# Fitting a nanobody to a DUF6378 domain

Let us begin with the surface the nanobody covered: a mostly helical face of a DUF6378 domain-containing protein from Pseudomonadaceae, where hydrophobic side chains lay among charged ones.

The target: MRAPDFLKAGLGHMQDRAVTYDKPQGERSMGMTVALANVLLAEKLREPLSEEDGWNFMELLKLVRSKQGEFKADNYEDRAAYAGLAGEAAFDERGPKAADQDCIFIEAAPPAGGRS

The starting nanobody: QVQLVESGGGSVQAGGSLRLSCAASGNTDSIFLNGWFRQAPGKEREGVAALPVATQKTYYADSVKGRFTVSLDNAKNTVYLQMNSLKPEDTALYYCAALADDDDDDDDDGGYSGYWGQGTQVTVSA

Every structure and binding effect here was computed, not measured. Numbering ran sequentially along each chain rather than by an antibody scheme.

At the outset, binder L33, F37, A50, Y59, A97 and L99 covered a hydrophobic strip running from target M32 to L40. Binder R45, K65 and D109 supplied salt bridges.

## 1. Y59G and Y112F

The bottom line on Y59G with Y112F was improved predicted binding, making this variant the current lead. In CDR2, glycine surrendered most of tyrosine's packing on target V39 and L40, while binder P52 gained contact with that leucine. In CDR3, F112 traded a hydrogen bond to target T33 for a backbone bond to target S29. The loops may have settled better, but neither substitution was tested alone.

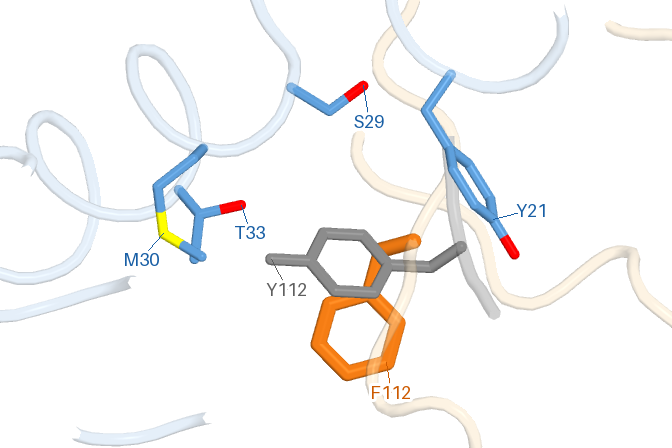
Y112F near target S29 and T33, with the old side chain gray, the new one orange and target residues blue. The close-ups each come from a single predicted structure, whose polar contacts are dashed; some don't hold up in repeat predictions, and the text doesn't count them.

## 2. G35W and L99Y

In our computational screen, G35W with L99Y was predicted to weaken binding sharply. G35 in CDR1 had grazed target L36, and L99 in CDR3 had rested on target M32, T33 and L36. No reliable pose emerged, perhaps because the rings crowded this helix.

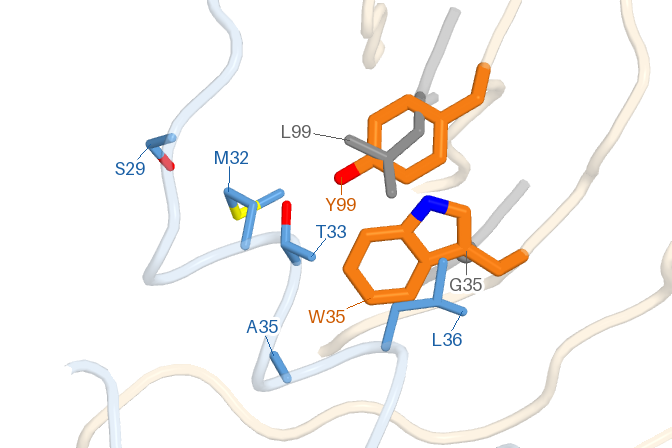
G35W and L99Y beside target M32, T33 and L36.

## 3. L99S

For the L99S variant, predicted affinity stayed about level with the current lead, which kept its leucine. Serine exchanged hydrophobic packing for a hydrogen bond to target T33, and binder G110 gained a backbone bond to target Y82. Gains and losses apparently balanced.

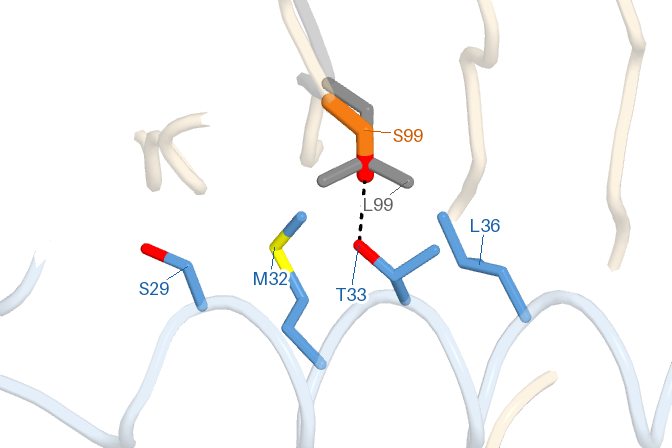
L99S beside target M32, T33 and L36.

## 4. A50T, A97K and D103E

Modelled binding after A50T, A97K and D103E was far worse than the current lead's. Binder A50 had nestled against target V39 and L40, and binder A97 against target M32, while binder D103 had only brushed target Y21. The variant could not be placed with confidence. A long, charged lysine at a hydrophobic contact was one plausible cause.

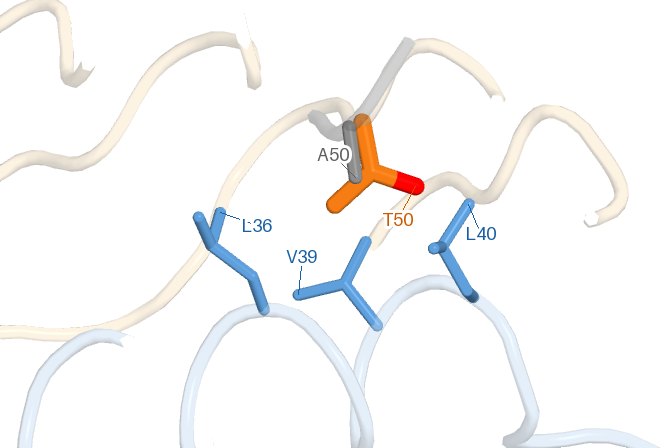
A50T, laid onto the earlier design's pose, near target L36, V39 and L40.

## 5. T58D and L99Y

Had T58D and L99Y been made, binding would probably have been severely compromised, according to the prediction. In CDR2, position 58 lost its faint contact with target L40. Binder Y99 hydrogen-bonded to target T33 and still met L36, but left M32, and the pose shifted. This second setback involving L99Y suggested that the ring fitted poorly, though it was never isolated.

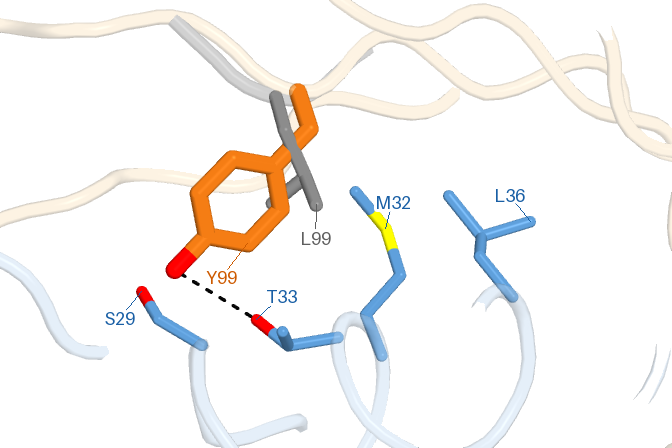
L99Y beside target M32, T33 and L36.

## 6. G35I, F112I and Y115D

It seemed from the modelling that the G35I, F112I and Y115D variant bound far less strongly than the current lead. Binder F112 had made a backbone bond to target S29, while binder G35 had skimmed target L36, and binder Y115 target K23 and M32. No convincing pose remained. As with G35W, enlarging the glycine may have caused crowding.

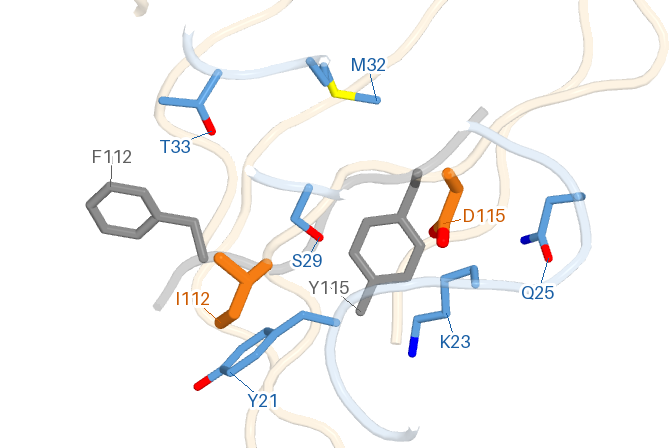
F112I and Y115D, laid onto the earlier design's pose, near target K23, S29 and M32.

## 7. T58V, G111W and S113Y

The bottom line on T58V, G111W and S113Y was better computed binding, and all three joined the current lead. In CDR3, G111 had hardly reached the target, whereas tryptophan lay against target R17, Y21, S29, W55 and L85. Binder Y113 kept serine's contact with target Y21 and added T20. Since binder V58 made no lasting contact, surface buried by the new rings was the likelier explanation.

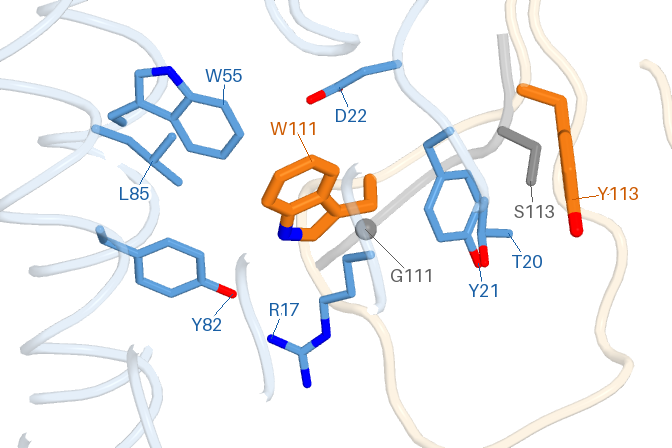
G111W and S113Y among target R17, T20, Y21, W55 and L85.

## 8. P52L

In our screen, P52L was predicted to strengthen binding, and it was carried forward. This CDR2 position touched target L40 both before and after, so flexible, hydrophobic leucine perhaps fitted it better than rigid proline. Elsewhere, binder W116 gained a hydrogen bond to target E27, although binder K57 drew near the similarly charged target K44.

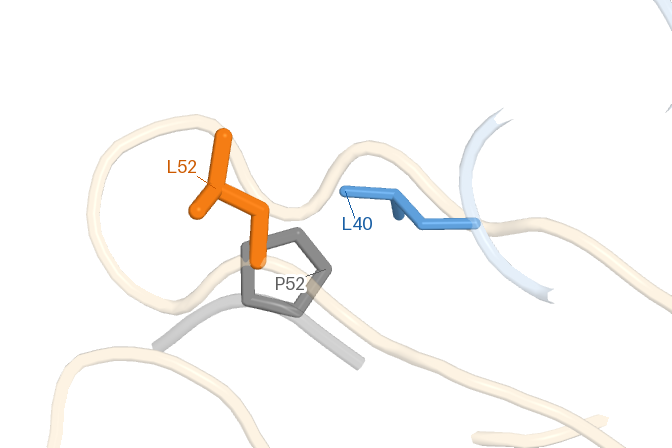
P52L beside target L40.

## 9. L99A, W111Y and Y113S

For the L99A, W111Y and Y113S variant, predicted affinity fell steeply. Each side chain shrank: binder A99 scarcely reached the helix, Y111 lost target A18 and L85, and binder S113 lost target T20. Because a small serine had been tolerated at 99, suspicion fell more on the reduced aromatic packing.

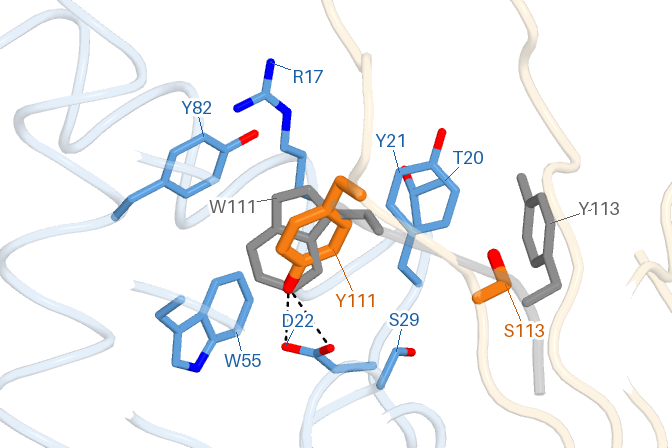
W111Y and Y113S among target R17, T20, Y21 and W55.

## 10. F112T and G114P

Computed binding after F112T and G114P was much poorer than the current lead's. Threonine hydrogen-bonded to target T33, and proline leaned on target S29 and M32, but these CDR3 positions lost their backbone bonds to target S29 and K23. Proline, which is rigid and lacks an amide hydrogen, may have distorted the loop.

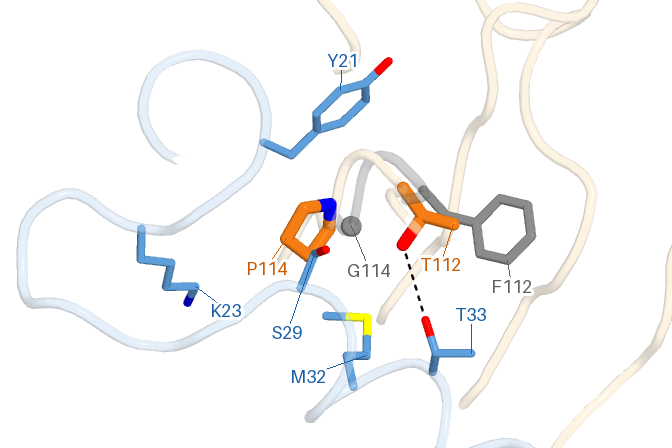
F112T and G114P near target K23, S29, M32 and T33.

## 11. L52F, L99E and D107R

With L52F, L99E and D107R in place, binding was expected to suffer badly. Binder F52 still met target L40. Binder E99 hydrogen-bonded to target T33 but brought charge against M32 and L36. In CDR3, R107 formed salt bridges with target D74 and D78, yet faced repulsion from target R17, where aspartate had made a backbone bond. Those costs may have outweighed the new bridges.

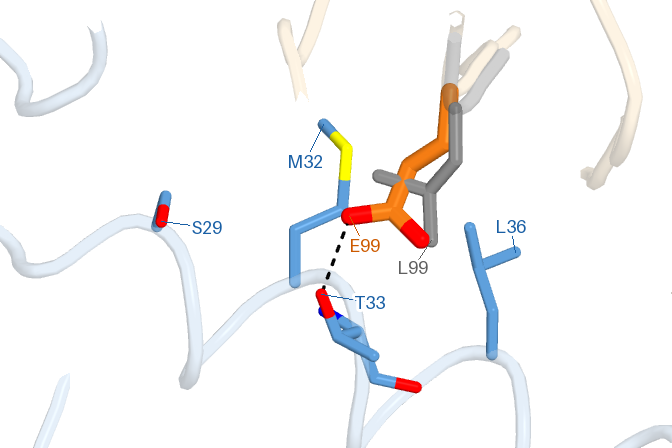
L99E beside target M32, T33 and L36.

## 12. A50W, L99D and D108Y

The A50W, L99D and D108Y variant seemed, as modelled, to bind far more weakly than the current lead. With no trustworthy pose, we could reason only from the old contacts. Tryptophan may have crowded target V39 and L40, and aspartate was a poor chemical match for target M32 and L36. Tyrosine also could not reproduce binder D108's salt bridge to target R17.

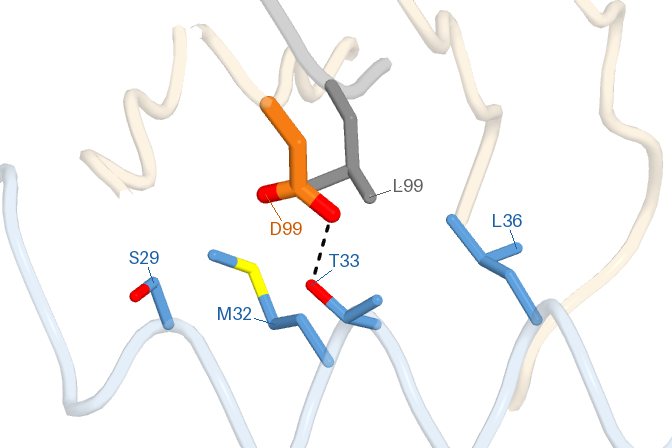
L99D beside target M32, T33 and L36.

## 13. L33K and F112Y

The bottom line on L33K with F112Y was much poorer predicted binding. Binder Y112 preserved phenylalanine's contacts with target S29 and T33. In CDR1, however, lysine largely abandoned leucine's packing on target L36, and binder L52 left target L40. That pointed toward a loosened hold on the hydrophobic strip.

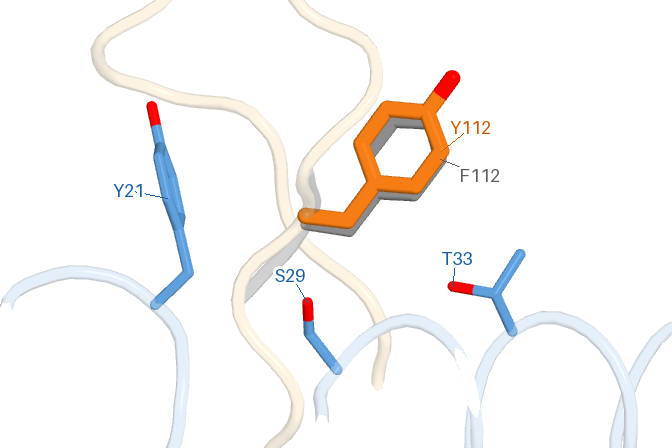
F112Y near target Y21, S29 and T33.

## 14. L99I, Y113N and Y115F

Our screen predicted that L99I, Y113N and Y115F would weaken binding greatly. Isoleucine retained leucine's partners, asparagine lost target T20, and phenylalanine settled against target Y21. Binder D107 and D108 also lost hydrogen bonds to target R17 and Y21. Other contacts formed, however, and no single cause stood out.

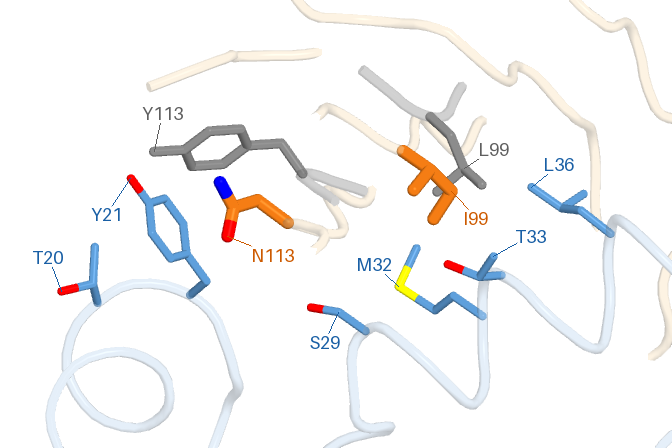
L99I and Y113N near target T20, Y21, M32 and L36.

## 15. G59N, F112Y and Y115P

For the G59N, F112Y and Y115P variant, computed affinity dropped far below the current lead's. Asparagine restored packing on target V39 and L40, but tyrosine moved from target S29 and T33 to M58, and proline found no stable partner. The pose shifted, and binder K65 lost its salt bridge to target E43. A reshaped CDR3 may have been responsible.

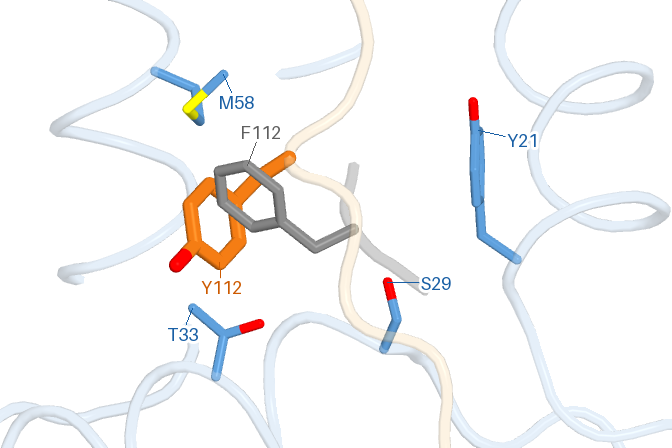
F112Y near target S29, T33 and M58.

## What this target wanted

The best design carried P52L, T58V, Y59G, G111W, Y112F and S113Y. It was predicted to bind far better than the start, with a confidently modelled interface.

Its sequence: QVQLVESGGGSVQAGGSLRLSCAASGNTDSIFLNGWFRQAPGKEREGVAALLVATQKVGYADSVKGRFTVSLDNAKNTVYLQMNSLKPEDTALYYCAALADDDDDDDDDGWFYGYWGQGTQVTVSA

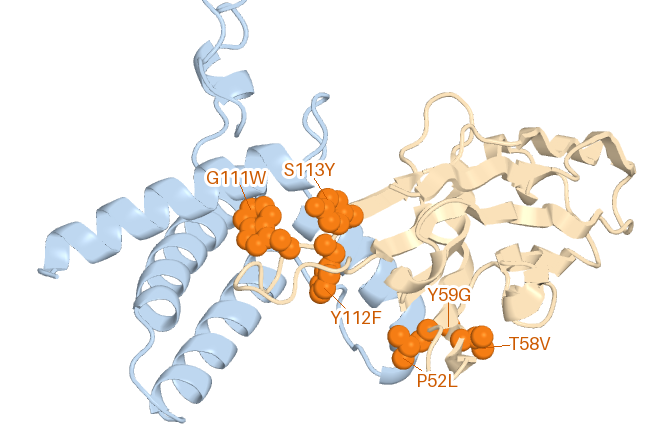
The final complex, with the target pale blue, the binder pale orange and side chains that differ from the start as orange spheres.

So what did the predictions favor? Along the target's M32 to L40 strip, they favored modest hydrophobic side chains at binder L33, A50, L52 and L99, although serine also served at 99. Around target Y21, they favored large aromatics at binder 111 and 113. Polar contacts completed the interface: acidic binder D108 and D109 paired with target R17, K62 and R65, basic framework R45 and K65 paired with target E27 and E43, and binder F112 and G114 made backbone bonds.

The predictions disfavored variants that added bulk at binder 35 or 50, put tyrosine at 99, placed charge on the hydrophobic strip, trimmed the aromatics at 111 and 113, or introduced proline at 114 or 115. Those substitutions all came in combinations, so each warning remained an inference.